The target was an RNA-binding protein from Barnesiella.

Target sequence: MKKQDALSIGEIISQFIAENKLEQKLDETQVMRLWPRIAGETVNAYTQSMHVHNRTLYVQLSSAVLRNELMMLRNDLLRRFNDEFGHPVIDNIVFR

Starting nanobody: EVKLVESGGGLVQPGGSLRLSCAASGRDFTKAVIGWYRQTPGKQRDLVAGIESDGDTDYGDSVKGRFTISRDNTKNTVYLQMNSLKPEDTAVYYCAALVRESGTTDLGLYWGQGTQVTVSS

Predicted structure:
Amino acid sequence: MKKQDALSIGEIISQFIAENKLEQKLDETQVMRLWPRIAGETVNAYTQSMHVHNRTLYVQLSSAVLRNELMMLRNDLLRRFNDEFGHPVIDNIVFR
Amino acid sequence: EVKLVESGGGLVQPGGSLRLSCAASGRDFTKAVIGWYRQTPGKQRDLVAGIESDGDTDYGDSVKGRFTISRDNTKNTVYLQMNSLKPEDTAVYYCAALVRESGTTDLGLYWGQGTQVTVSS
């Protein structure tokens, strides 16, 4: 008898968790790939690193002035990110 | 060609007031984020005050309650009203504008040349 014909409850839960983990990683990767389009080439050149954690995009910038100006544009940037996806993917951006 | 020109700096006694202006030309800045920054010799430029396109404002901790930023979009100008000035406010004051470039997704950061503010007795 093939065990692959029926999944246990534990196997179904594990498969569900793995599929949701992969979808989350894809969304995070796509958010970071969109940064140059949302912020533009000039701002991207000052971007040292970024990552997503708990639906927040963290952006490290090499210019303190640009960081301050982008913080004041944060809501516009959030709106543009979510518009590109067609649904909410991040709730906040933090500039460091 | 984009141009920001600061004016209104000068020498003032402690407790006095000055009003700085940042006049923008060369394009429409009504949707720009504009900030005032100040710099003393040997230090980085610090945020003094910022104003968003919708009029929302932000201030550095050391100037809250004393300085007021405002904008007049009909004159393409941003103002910084500085009251209760202290010697510690002595610096070169710069305006900066962050605006989305026409026909692209790029954001451009533009600077004025600065205006000196000196607060001393």

The structures and binding changes described here were all computed from predicted interfaces, not measured.

The first design made the swap V33I in CDR1, where the valine rested against the target's Met72 and Leu73. The predicted outcome for engagement of the target was a loss. The variant could not be placed reliably, but a snug site with no room for another carbon would account for this.

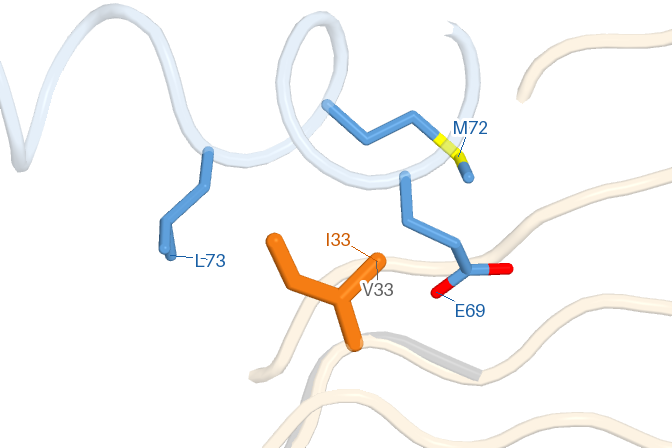
V33I overlaid on the parent's pose, with the old side chain in gray, the new one in orange and target Glu69, Met72 and Leu73 in blue. In every panel, a dashed line is a polar contact in that particular model; the description keeps to bonds found in a majority of the models.

With the starting nanobody still the parent, A96R replaced a CDR3 alanine that only grazed target Glu69. The variant's modelled affinity was lower than the parent's. No convincing complex emerged; although arginine can pair with glutamate, it was probably too large here.

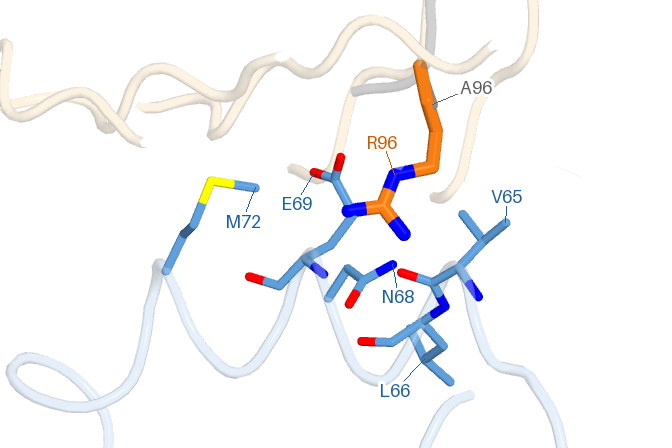
A96R on the parent's pose, with target Val65, Leu66, Asn68, Glu69 and Met72.

A96L put leucine in place of that same alanine beside target Glu69. The model again returned impaired binding. Its pose was also uncertain, and the setback with both a charged and a nonpolar replacement suggested that size was the difficulty.

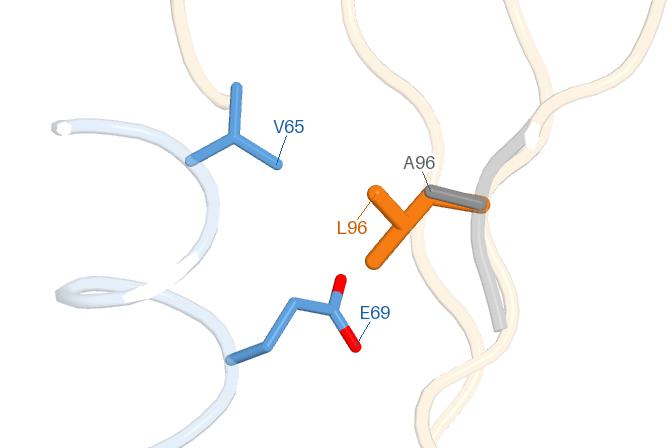
A96L on the parent's pose, with target Val65 and Glu69.

R100Q changed a CDR3 arginine that formed a salt bridge with target Asp76, hydrogen-bonded to the backbone of target Ile38 and lay against target Arg80 despite their like charges. The computed effect on binding was detrimental. No dependable pose was found. Being shorter and neutral, glutamine presumably gave up more at Asp76 than it gained by easing repulsion.

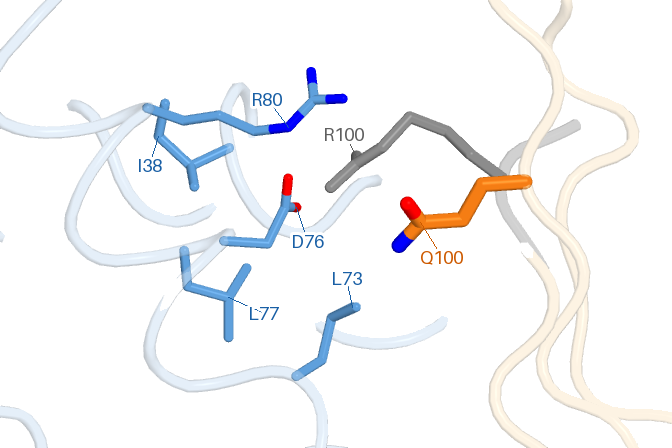
R100Q on the parent's pose, with target Ile38, Asp76 and Arg80.

The next design paired G50F, at a CDR2 glycine just brushing target Met72, with L98H, at a CDR3 leucine nestled against target Glu69 and Leu70. Predicted binding went down, and the complex was poorly defined. Crowding by phenylalanine or the polarity of histidine could each have been responsible.

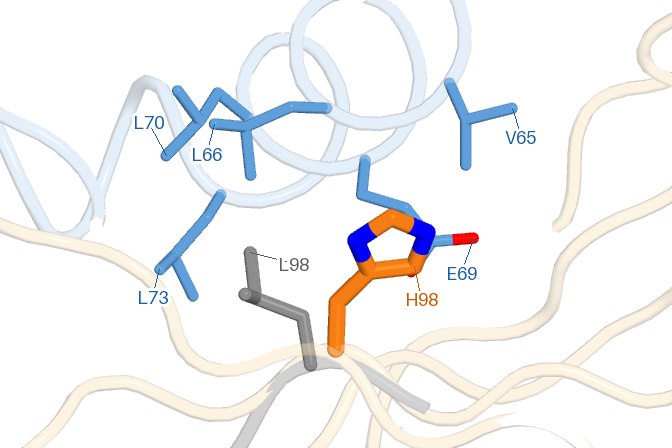
L98H on the parent's pose, with target Leu66, Glu69, Leu70 and Leu73.

I34V and T105G came together. The binder's Ile34, in CDR1, scarcely reached target Glu69, while its Thr105, in CDR3, hydrogen-bonded to the backbone of target Arg37. The modelled outcome was an improvement, and this design became the parent. Neither new residue made much contact, and binder Asp106 lost its hydrogen bond to the backbone of target Glu41. However, binder Leu107 gained a main-chain hydrogen bond with target Ala39, and binder Val33 now met target Glu69. Glycine may have let CDR3 resettle, though neither swap was tested alone.

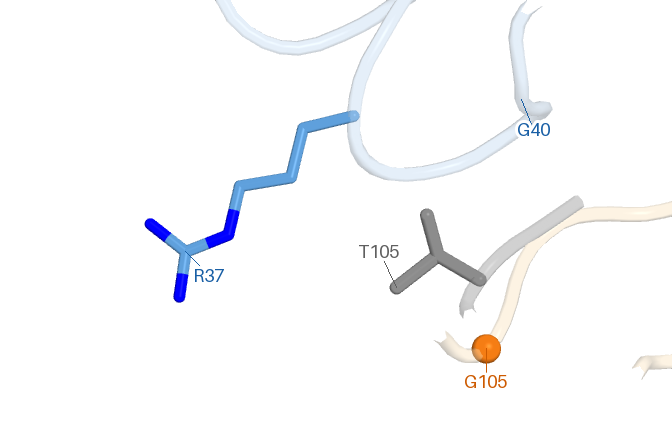
T105G, with target Arg37 and Gly40.

L98V shortened the leucine lying on target Glu69 and Leu70, and G105S replaced the new glycine, which skimmed target Ile38. This variant's affinity was predicted to be far lower than the parent's. It had no trustworthy pose. Valine may have fallen short of the target helix, or serine may have restricted the loop.

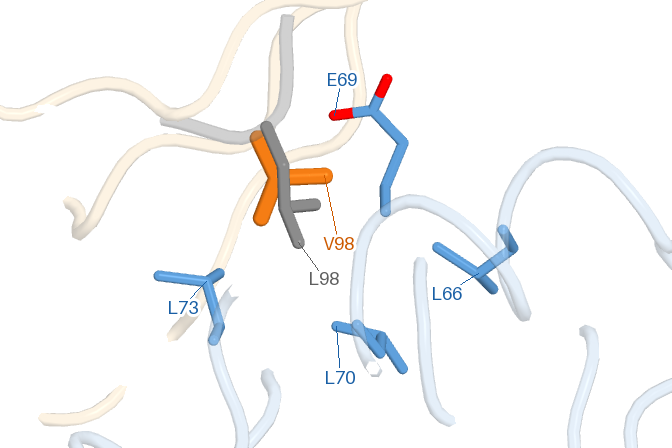
L98V, with target Leu66, Glu69, Leu70 and Leu73.

G35R altered a CDR1 glycine whose backbone hydrogen-bonded to target Glu69, while E52M altered a CDR2 glutamate resting on target Met72. The model reported severely impaired binding and left the pose unresolved. An arginine might have blocked Glu69's approach to the binder backbone, although the methionine could also have contributed.

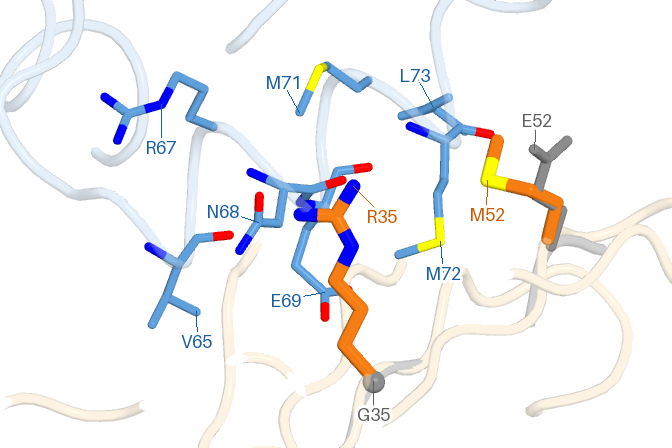
G35R and E52M on the parent's pose, with target Asn68, Glu69, Met71 and Met72.

D58M replaced a CDR2 aspartate that had no consistent contact with the target. When its effect on binding was computed, the call was favorable, and the swap was carried forward. Met58 settled against target Met72, and binder Tyr37 picked up contact with target Asn68, although the main-chain bond between binder Leu107 and target Ala39 was lost. A flexible, nonpolar side chain likely covered the target's methionine better than a short carboxylate could.

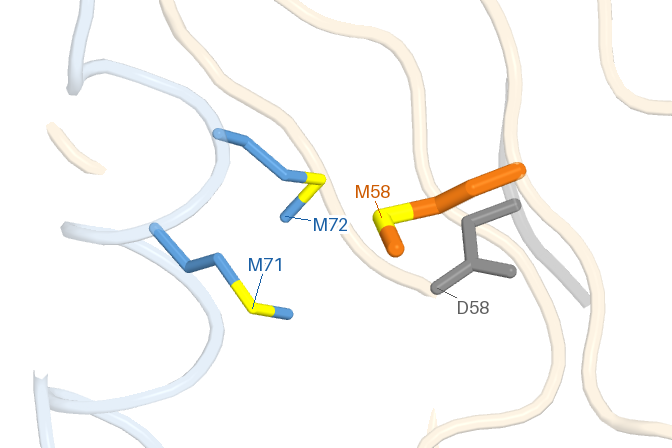
D58M, with target Met71 and Met72.

R100S removed the arginine that engaged target Ile38, Asp76 and Arg80, and L107M exchanged a CDR3 leucine seated among target Ala39, Val43 and Leu73. The expected outcome for engagement was a large loss. The variant found no reliable placement. Losing the salt bridge would fit the result with R100Q, but the methionine's share could not be separated.

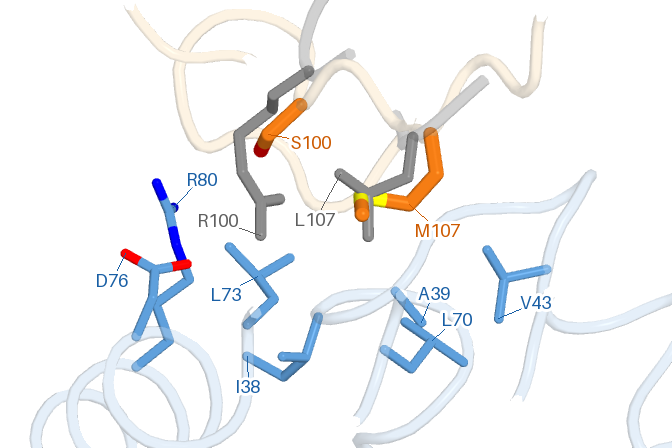
R100S and L107M on the parent's pose, with target Ile38, Ala39, Val43, Leu73, Asp76 and Arg80.

E52N returned to the glutamate that leaned on target Met72. Judging by the prediction, the variant's affinity was higher, and it became the parent. Asn52 kept that packing and added a hydrogen bond to the backbone of Met72, while binder Met58 extended its contact to target Asn68. Unlike glutamate, asparagine can donate a hydrogen bond to a backbone carbonyl, which plausibly explained the gain.

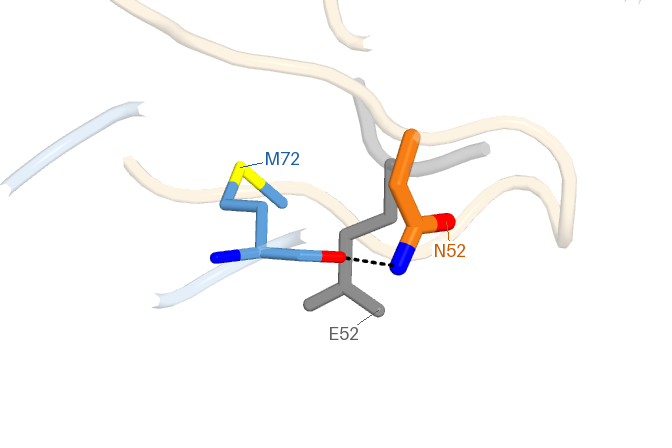
E52N, with target Met72.

F29I in CDR1 and S102P in CDR3 changed residues that made no lasting contact with the target. The model indicated essentially unaltered binding, so the parent was retained. Both new residues also stayed off the interface, probably the reason they mattered little. Binder Asp106 came near the like charge of target Glu41 without an evident net cost.

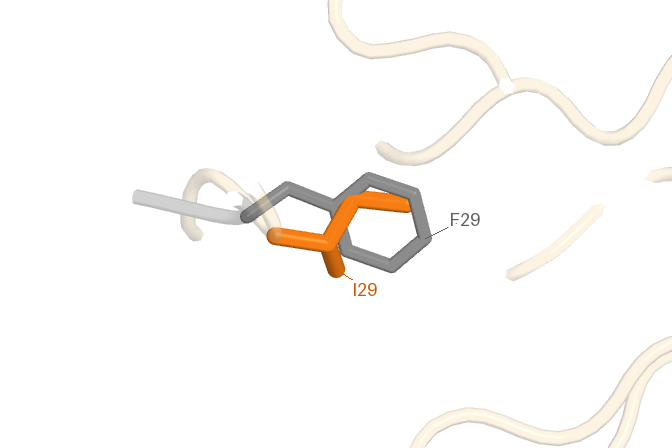
F29I, with no target residue near enough to be drawn.

N52L replaced the asparagine bonded to the backbone of target Met72, and D56I replaced a CDR2 aspartate at the fringe of that same methionine. The predicted effect on binding was strongly detrimental, and no well-defined complex formed. Leucine's inability to make the asparagine's hydrogen bond was a likely cause, though D56I may have added to the damage.

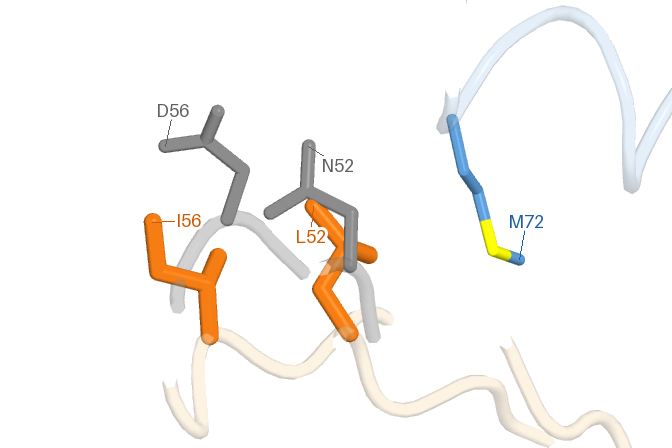
N52L and D56I, with target Met72.

R100L put a nonpolar side chain where arginine linked target Ile38 and Asp76 and lay alongside target Arg80. Modelled binding dropped sharply. Leu100 still touched Arg80, but the salt bridge and hydrogen bond were gone, and binder Met58 slipped off target Asn68. Together with the glutamine and serine variants, this argued that arginine's polar interactions mattered more than its packing.

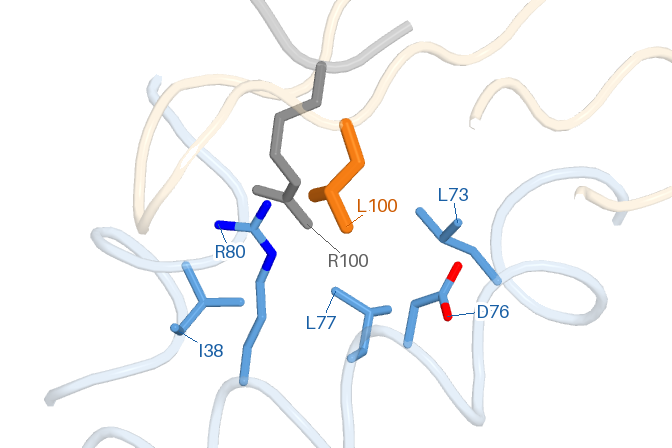
R100L, with target Ile38, Asp76 and Arg80.

G50H changed the glycine at the edge of target Met72, while D106E lengthened a CDR3 aspartate that sat on target Gly40 and, in this parent, again hydrogen-bonded to the backbone of target Glu41. The computed call on binding was strongly unfavorable. Glu106 preserved those contacts, and His50 pressed against target Asn68 and Met72 and hydrogen-bonded to target Glu69. Yet binder Gly35 lost its bond to Glu69, and binder Met58 lost Asn68. Histidine may have displaced better interactions than it supplied, although the pairing left this unproven.

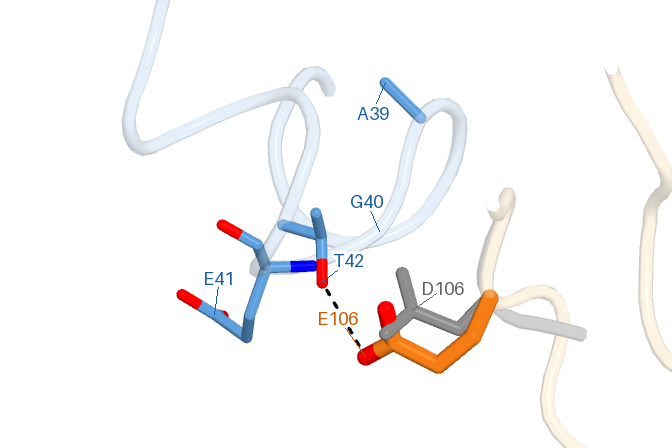
D106E, with target Ala39, Gly40, Glu41 and Thr42.

D106N neutralized that same aspartate beside target Gly40 and Glu41, and G108L added a side chain at a CDR3 glycine with no stable target contact. The predicted outcome was improved engagement, and both swaps were kept. Asn106 retained the aspartate's contacts and added hydrogen bonds to the backbone and side chain of target Thr42, while Leu108 packed against that threonine. Better coverage of Thr42 and less negative charge near Glu41 may both have helped, so neither swap could take sole credit.

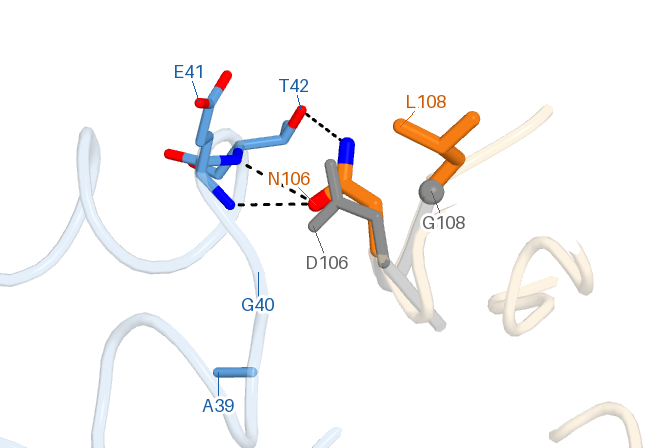
D106N and G108L, with target Ala39, Gly40, Glu41 and Thr42.

That design was the best overall. It carried I34V, E52N, D58M, T105G, D106N and G108L, had a confidently modelled interface and was predicted to bind far better than the starting nanobody.

Final sequence: EVKLVESGGGLVQPGGSLRLSCAASGRDFTKAVVGWYRQTPGKQRDLVAGINSDGDTMYGDSVKGRFTISRDNTKNTVYLQMNSLKPEDTAVYYCAALVRESGTGNLLLYWGQGTQVTVSS

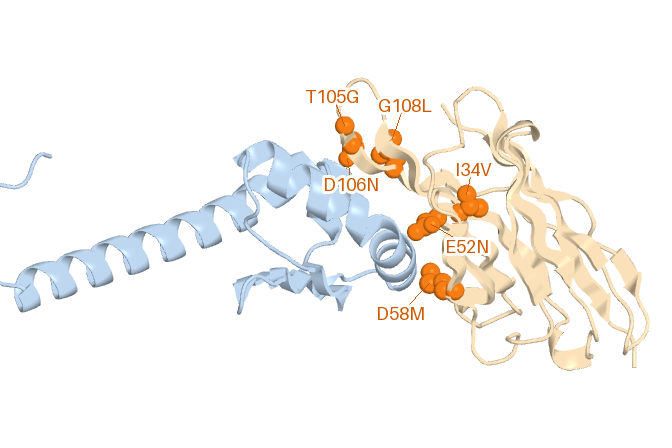
The whole final complex, with the target in pale blue, the binder in pale orange and the side chains that differ from the start as orange spheres.

Against this target, the predictions favored nonpolar cover for the helices. The binder's Val33 and Met58 lay over target Met72, its Leu98 against target Glu69 and Leu70, and its Leu107 among target Ala39, Val43 and Leu73. The binder's Leu47, Leu108, Leu109 and Trp111 extended that surface, though none was tested alone.

They also favored well-placed polar groups: arginine at binder position 100 for target Asp76 and the Ile38 backbone, asparagine at 52 for the backbone of target Met72 and, alongside Leu108, asparagine at 106 for target Glu41 and Thr42. Target Glu69 was held by binder Tyr37 and the backbone of binder Gly35.

The predictions argued against replacing binder Arg100 or enlarging binder Val33 or Ala96. More tentatively, since these swaps came in pairs, they discouraged bulk at the binder's Gly35 and Gly50, nonpolar residues at its position 52, and departures from leucine at its positions 98 and 107.